Engineer: A phenylalanine juts from a helix in the middle of this site. The target is the RNA polymerase Rpb5 N-terminal domain-containing protein from Sorghum bicolor: MSAGLVTDEATVGRLYRIRRTVMQMLRDRGYLVVEHELATSRRDFLRKFGESFHREDLQINKSKKNDPSDQIYVFFPNDDKVGMKHIKKYVEMMTHENVSRAMVVLQQNLTPFAKSFLIELEPKIHLEVFQEAELLINIKEHVLVPEHQVLTNEEKKTLLERYTLKETQVLWPQKRSGREDHQTQ

The starting design is a 71-residue minibinder: EEERERERRRILRRAMKLAERILINGGDPPDPAAVRALAEKLRSIKDGLNPRAREIYDEAMEFLEDYLEEQ

Folding the sequences together gives this model.
Amino acid sequence: MSAGLVTDEATVGRLYRIRRTVMQMLRDRGYLVVEHELATSRRDFLRKFGESFHREDLQINKSKKNDPSDQIYVFFPNDDKVGMKHIKKYVEMMTHENVSRAMVVLQQNLTPFAKSFLIELEPKIHLEVFQEAELLINIKEHVLVPEHQVLTNEEKKTLLERYTLKETQVLWPQKRSGREDHQTQ
Amino acid sequence: EEERERERRRILRRAMKLAERILINGGDPPDPAAVRALAEKLRSIKDGLNPRAREIYDEAMEFLEDYLEEQ
């Protein structure tokens, strides 16, 4: 259906960045995400999905590194407002595939019924909700900022050479939900 | 009035639980008669719902009615 087709270059670029951020989050949470998926270029993204696509095409399914039966879906609903019709579809797919966890990337919000319903689904099915705007912030490190100082470029380079990526100077806050998985790095 | 408000909240919560059972029933879906009974209770509280609760009511009713039509 052509309704909901993403063709606008700004929106394509935004969704590319969002999907890349999601891949980083999944890796941080212990899911198996290969290096190409983390380092996908805009060109690679367009090659995979085309210059036009539906948000739903961006769906992700990943398994935990150490447990292939422990899986997660990431859904990208086409509609601005997500209600029980979407939730029903996702839960049915998850149940059929024996997946108990998913993330839903919202353009706007959930209906009040859907929002309340997600609470009732716990702990059987865990649907974590993110707005697109939240995922445009590329904050790799939310942990304690040890030095409270602005490092020179040379100091930043030296620190990066000594430490893992988790020690890069990302000082902005991340959204609190799901943060424990982000912070393990 | 507080008692009536508490009863309306209980009925809406029952709708949530029934929706859960419909979606994750493990092969044991709820009895359509029980679903119809809850739909009737929801209709009986409609006029007392504030606007936000009314949005919940509208979607809950649509969900339950769709299930009933599939039966």

How do they meet?

Analyst: That residue is the target's Phe113. With nearby Phe117 it forms a hydrophobic patch, bordered by charged residues, which the binder covers with its first and third helices. Plausible as they may be, all the structures and binding effects here are predictions, not measurements.

Engineer: What does Ala60→Ile do in the binder's third helix?

Analyst: Predicted affinity is lower. Both side chains rest against the target's Phe113, so the added bulk finds no new partner, while binder Ile24 loses touch with target Ile125. A branched residue may be too large to sit comfortably against the ring.

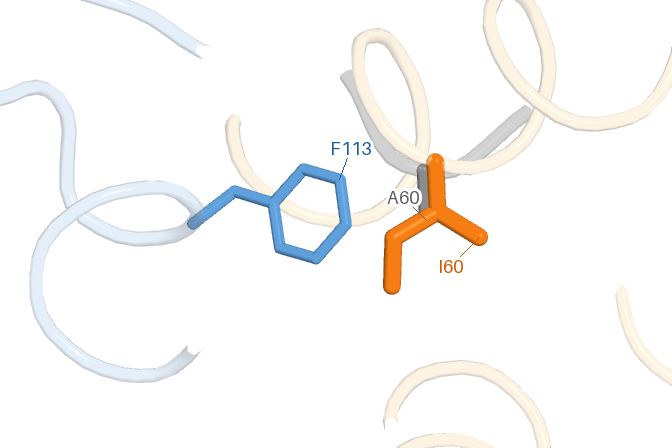
Ala60→Ile beside target Phe113, with the old side chain gray, the new one orange and target residues blue. Each close-up shows one of several predicted models, with close polar atoms joined by dashes; the description keeps to bonds found in a majority of the models.

Engineer: And Leu23→Tyr/Ile24→Val, where the first helix ends?

Analyst: The modelled interaction gets much weaker. Originally, Leu23 nestles among the target's Lys88, Val91 and Phe117, and Ile24 meets its Val91, Leu121 and Ile125. The mutant cannot be placed reliably. Enlarging one side chain while shortening its neighbor may spoil the hydrophobic fit, though their effects can't be separated.

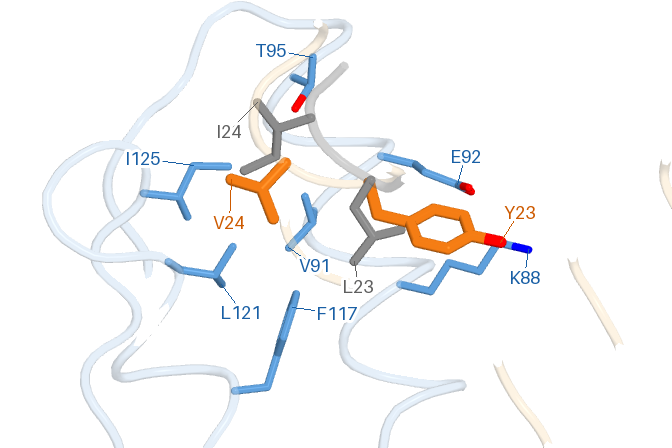
Leu23→Tyr/Ile24→Val overlaid on the earlier pose, near target Lys88, Val91, Phe117 and Leu121.

Engineer: What about Glu59→Asn, in the third helix?

Analyst: Predicted affinity is far lower. Glu59 lies against the target's Phe113 and hydrogen-bonds to its Thr111 and the backbone of its Met84. No dependable pose emerges with asparagine, which is shorter and uncharged and probably cannot reproduce those bonds.

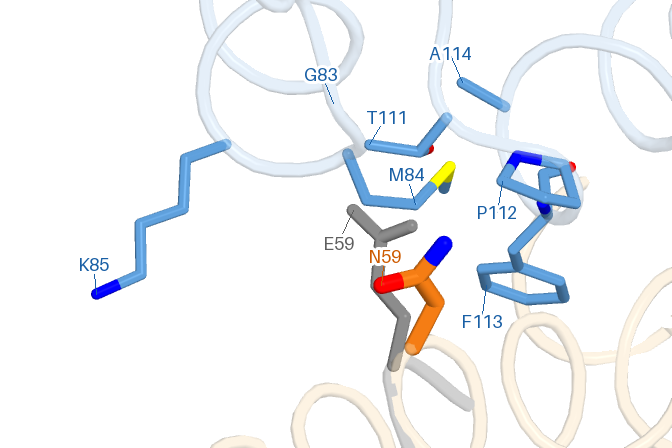
Glu59→Asn superimposed on the earlier pose, with target Met84, Thr111 and Phe113.

Engineer: How does Glu20→Gln fare in the first helix?

Analyst: Predicted affinity is essentially unchanged. Glu20 forms a salt bridge with the target's Lys124 but sits near the like charge of its Glu120. Glutamine gives up both, keeps contact with target Phe117 and hydrogen-bonds to the Glu120 backbone. Gains and losses plausibly cancel, and the edit isn't kept.

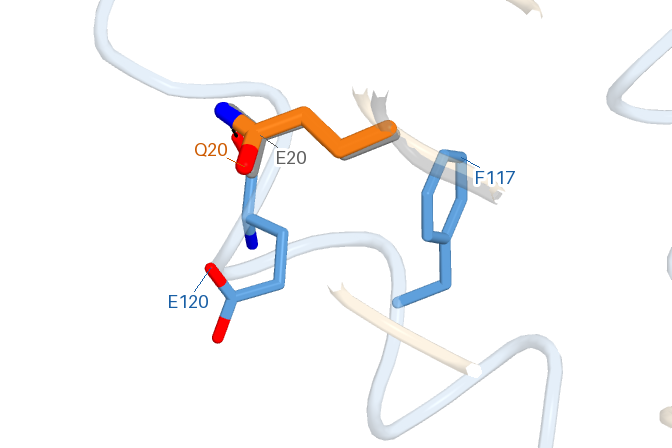
Glu20→Gln next to target Phe117 and Glu120.

Engineer: Near the binder's C-terminus, what comes of Glu70→Ile?

Analyst: The modelled interaction gets weaker. Glu70 pairs with the target's Lys88, whereas isoleucine finds no lasting partner. The salt bridge from binder Glu62 to target Lys85 also goes, suggesting that negative charge helps hold this end of the helix beside the lysines.

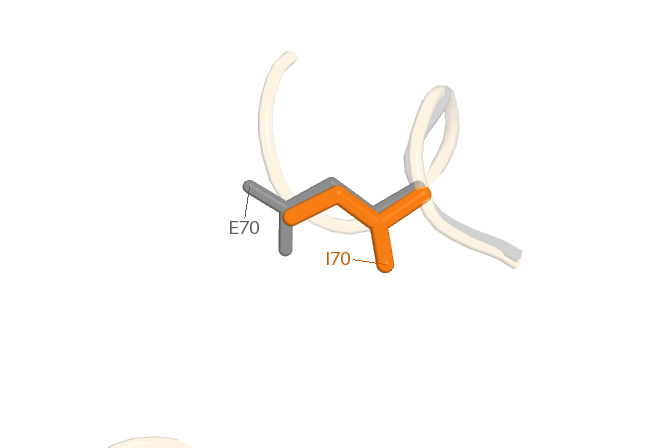
Glu70→Ile, with no target residue near enough to be drawn.

Engineer: What happens with Arg52→Tyr, early in the third helix?

Analyst: Predicted affinity is higher. Arginine only grazes the target's Pro112, while tyrosine settles against it. Aromatic rings often stack well on proline, which may outweigh the lost contact between binder Ile24 and target Ile125. This mutant replaces the start as the best design so far.

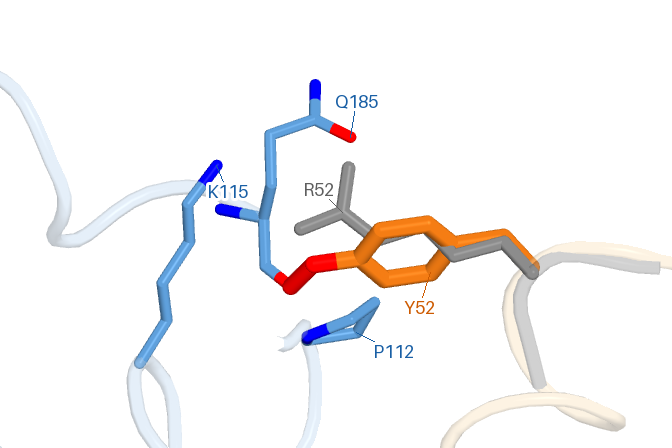
Arg52→Tyr with target Pro112, Lys115 and Gln185.

Engineer: On that background, what does Ile56→Val/Glu59→His do?

Analyst: It makes the modelled interaction far weaker, leaving no trustworthy pose. Valine trims a side chain that touches the target's Pro112 and Phe113, and histidine replaces the carboxylate bonded to its Met84 and Thr111. The earlier asparagine mutant makes position 59 a suspect, but either edit could contribute.

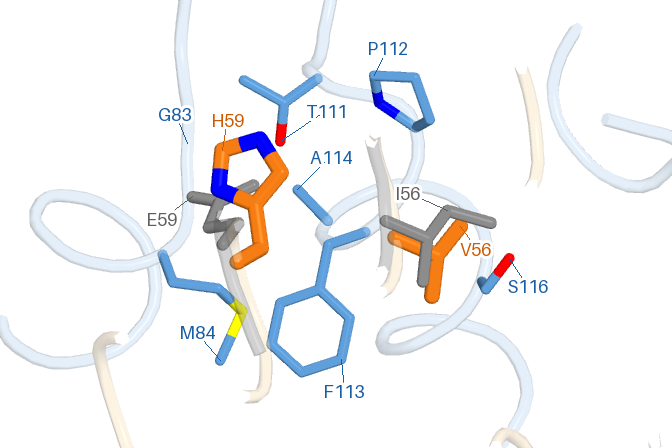
Ile56→Val/Glu59→His overlaid on the earlier pose, near target Met84, Thr111, Pro112 and Phe113.

Engineer: And Glu55→Thr, in the same helix?

Analyst: Predicted affinity is lower. Glu55 leans on the target's Pro112 and forms a salt bridge with its Lys81. Threonine loses the bridge and scarcely reaches the proline, so both length and charge may matter.

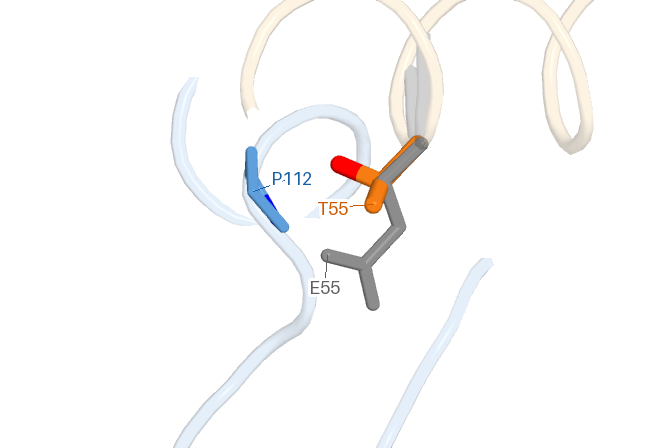
Glu55→Thr beside target Pro112.

Engineer: Back in the first helix, how about Met16→Leu?

Analyst: The modelled interaction gets much stronger. Leucine retains methionine's contacts with the target's Phe113, Ser116, Phe117 and Glu120 and adds its Trp172, while binder Ile24 regains target Ile125. Being less flexible, leucine may fill this aromatic patch at a smaller cost in freedom of movement. It joins Tyr52 in the best design so far.

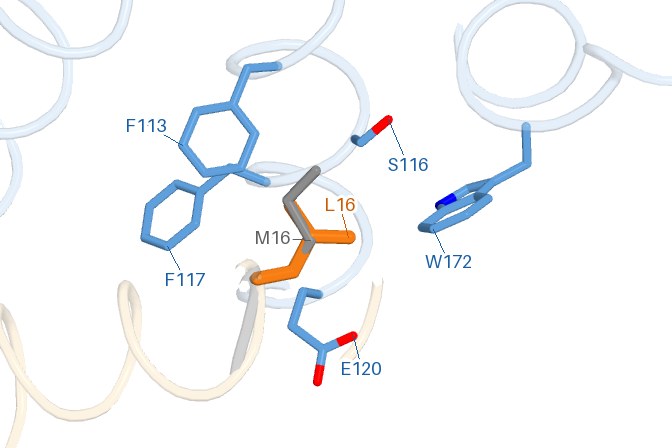
Met16→Leu among target Phe113, Ser116, Phe117, Glu120 and Trp172.

Engineer: What is the result of Ile24→Glu/Glu59→Leu?

Analyst: Predicted affinity is much lower, and the binder's placement becomes uncertain. One edit puts charge where Ile24 meets the target's hydrophobic Val91, Leu121 and Ile125. The other removes the group that hydrogen-bonds to its Met84 and Thr111. Either mismatch could be responsible.

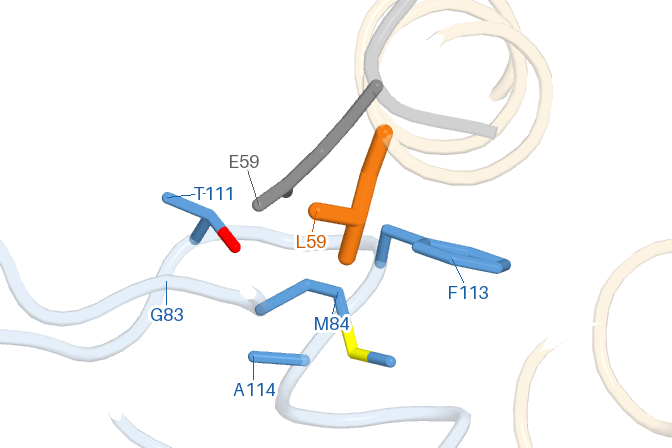
The Glu59→Leu edit superimposed on the earlier pose, with target Met84, Thr111 and Phe113.

Engineer: How does Glu55→Tyr/Ala60→Gln compare?

Analyst: The modelled interaction gets far weaker. In the best design so far, Glu55 touches the target's Pro112 and Ala60 its Phe113. Both replacements are bulkier, so crowding is plausible, but the mutant has no reliable pose to confirm that.

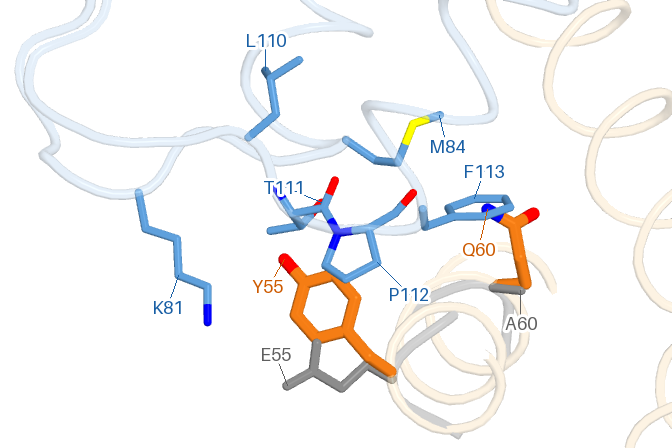
Glu55→Tyr/Ala60→Gln overlaid on the earlier pose, near target Lys81, Pro112 and Phe113.

Engineer: And Glu55→Arg by itself?

Analyst: Predicted affinity is far lower, again without a settled pose. Glu55 no longer shows a steady bridge to target Lys81 at this stage, only the Pro112 contact. Still, reversing the charge near that lysine may introduce repulsion, which would fit a larger penalty than neutral threonine brings.

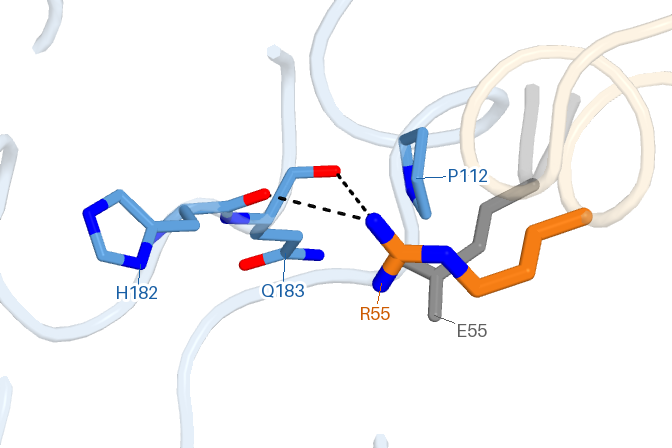
Glu55→Arg with target Pro112, His182 and Gln183.

Engineer: What about Lys41→Thr/Ala60→Gly, in the second and third helices?

Analyst: The modelled interaction gets stronger, and both edits enter the best design so far. Binder position 41 has no persistent target contact before or after. At 60, alanine presses on the target's Phe113, while glycine just brushes it. Removing the methyl may give the ring room, consistent with the isoleucine result, but neither edit can take the credit alone.

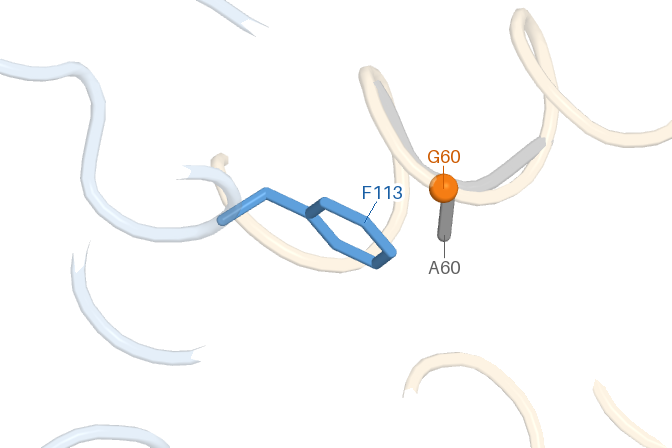
The Ala60→Gly edit beside target Phe113.

Engineer: What does Arg8→Leu do, early in the first helix?

Analyst: Predicted affinity is lower. Neither residue engages the target steadily. Binder Lys17 loses its close packing against target Glu120, but the contacts offer no clear explanation.

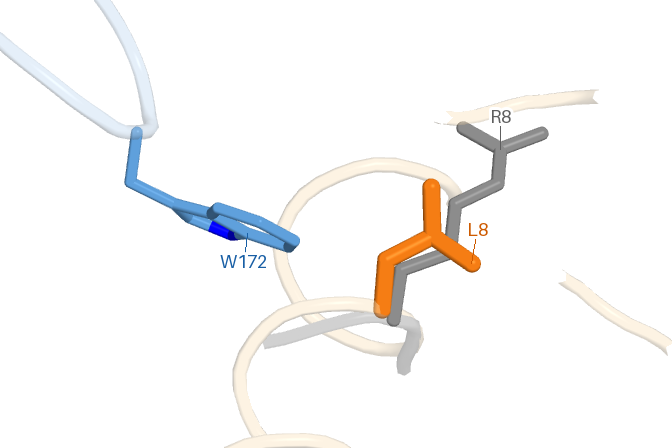
Arg8→Leu with target Trp172.

Engineer: How does the charge reversal Glu20→Lys turn out?

Analyst: The modelled interaction stays about as strong, so Glu20 remains. Lysine gives up the bridge to the target's Lys124, but lies along its Phe117, Glu120 and Leu121 and hydrogen-bonds to the Glu120 backbone. The pose shifts, and binder Lys17 fits less closely against that glutamate. As with glutamine, it looks like an even trade.

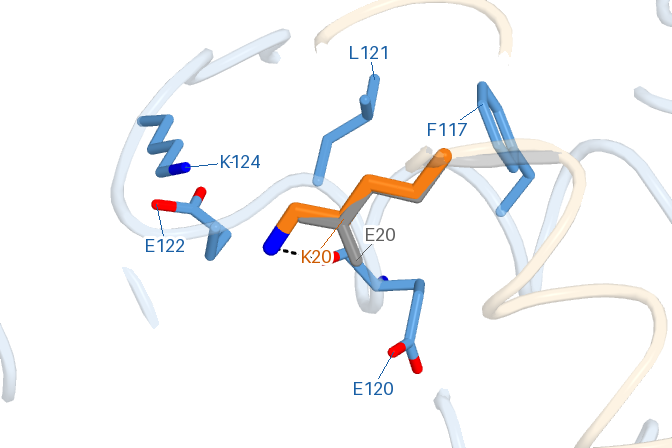
Glu20→Lys among target Phe117, Glu120, Leu121 and Lys124.

Engineer: And Arg13→Lys, also in the first helix?

Analyst: Predicted affinity holds about level, and the edit isn't carried forward. Lysine preserves the salt bridge to the target's Glu120 but loses arginine's contact with its Leu160, which suggests that contact adds little.

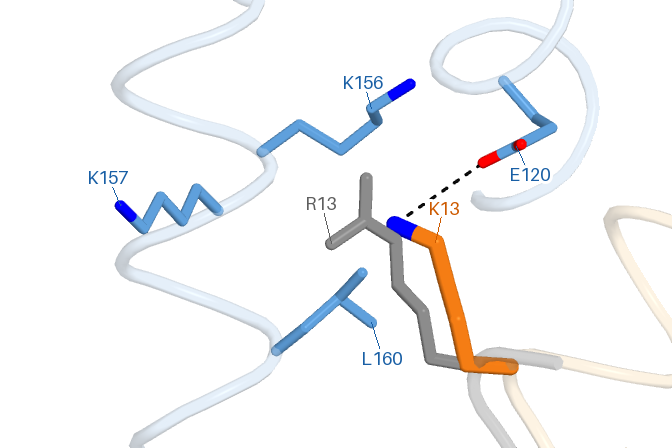
Arg13→Lys with target Glu120, Lys156, Lys157 and Leu160.

Engineer: What comes of Glu20→Ile?

Analyst: A much weaker modelled interaction. Isoleucine touches the target's Phe117 and Glu120, but offers neither glutamate's salt bridge nor the backbone hydrogen bond of glutamine and lysine. Packing also disappears between binder Lys17 and target Glu120, and between binder Ile24 and target Val91. The position seems to need a long, flexible side chain with a polar tip, whatever its charge.

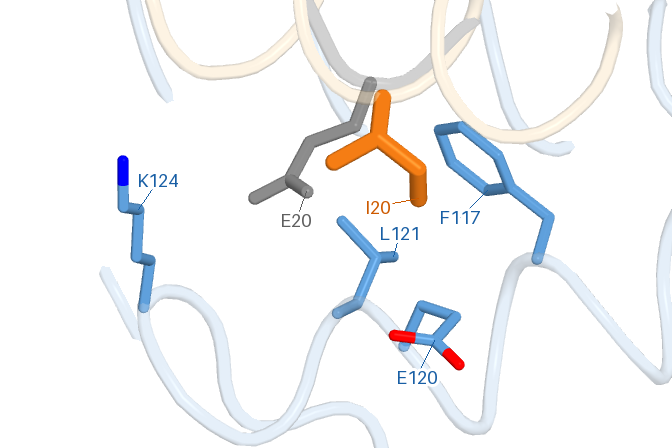
Glu20→Ile near target Phe117, Glu120, Leu121 and Lys124.

Engineer: How about Tyr52→His/Gly60→Ala?

Analyst: Predicted affinity is lower. By now Tyr52 reaches beyond the target's Pro112 to its stretch from Thr164 to Glu167, and hydrogen-bonds to the backbone of its Tyr163. Histidine keeps only the proline contact, alanine presses on target Phe113 again, and the pose shifts. The smaller ring, the restored methyl or both may be responsible.

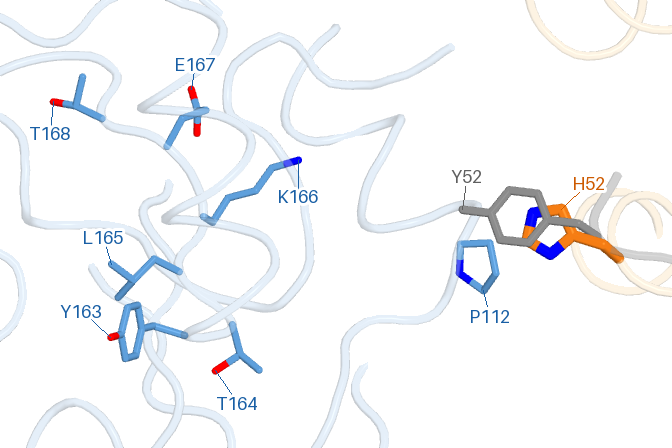
The Tyr52→His edit with target Pro112 and Tyr163 through Thr168.

Engineer: Which design is best overall?

Analyst: The one carrying Met16→Leu/Lys41→Thr/Arg52→Tyr/Ala60→Gly, whose predicted affinity is far higher than the start's and whose interface is modelled with confidence: EEERERERRRILRRALKLAERILINGGDPPDPAAVRALAETLRSIKDGLNPYAREIYDEGMEFLEDYLEEQ

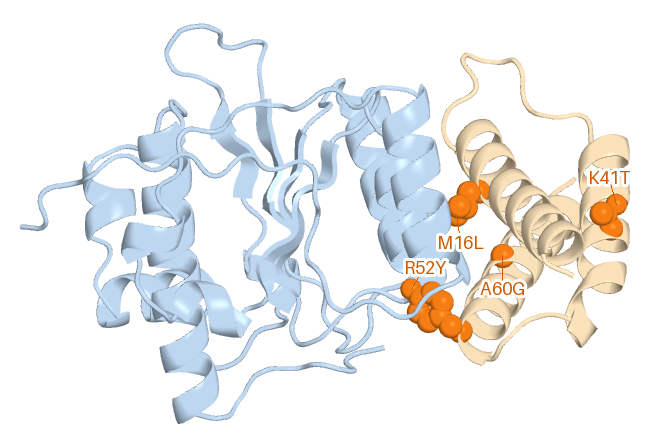
The whole final complex, with the target pale blue, the binder pale orange and side chains that differ from the start as orange spheres.

Engineer: So what does this target want from a binder?

Analyst: The predictions favor a closely fitted hydrophobic center over the target's Phe113 and Phe117. On the binder, that means leucine at 16, supported by Leu23, Ile24 and Ile56, and very little bulk at 60, although glycine's gain there appears only alongside Thr41. Tyrosine at 52 suits the target's Pro112 and can reach the backbone of its Tyr163.

Around that center, they favor specific polar partners. Binder Glu59 supplies hydrogen bonds to target Met84 and Thr111, and every mutant lacking it has far lower predicted affinity. Glutamates at binder positions 55 and 70 suit the target's lysine-rich edge, arginine or lysine at 13 pairs with its Glu120, and position 20 accepts glutamate, glutamine or lysine.

They argue against isoleucine at binder positions 20, 60 or 70, threonine or especially arginine at 55, and disturbing Leu23 and Ile24 together. Even a residue without a steady target contact, such as the binder's Arg8, may not be free to change.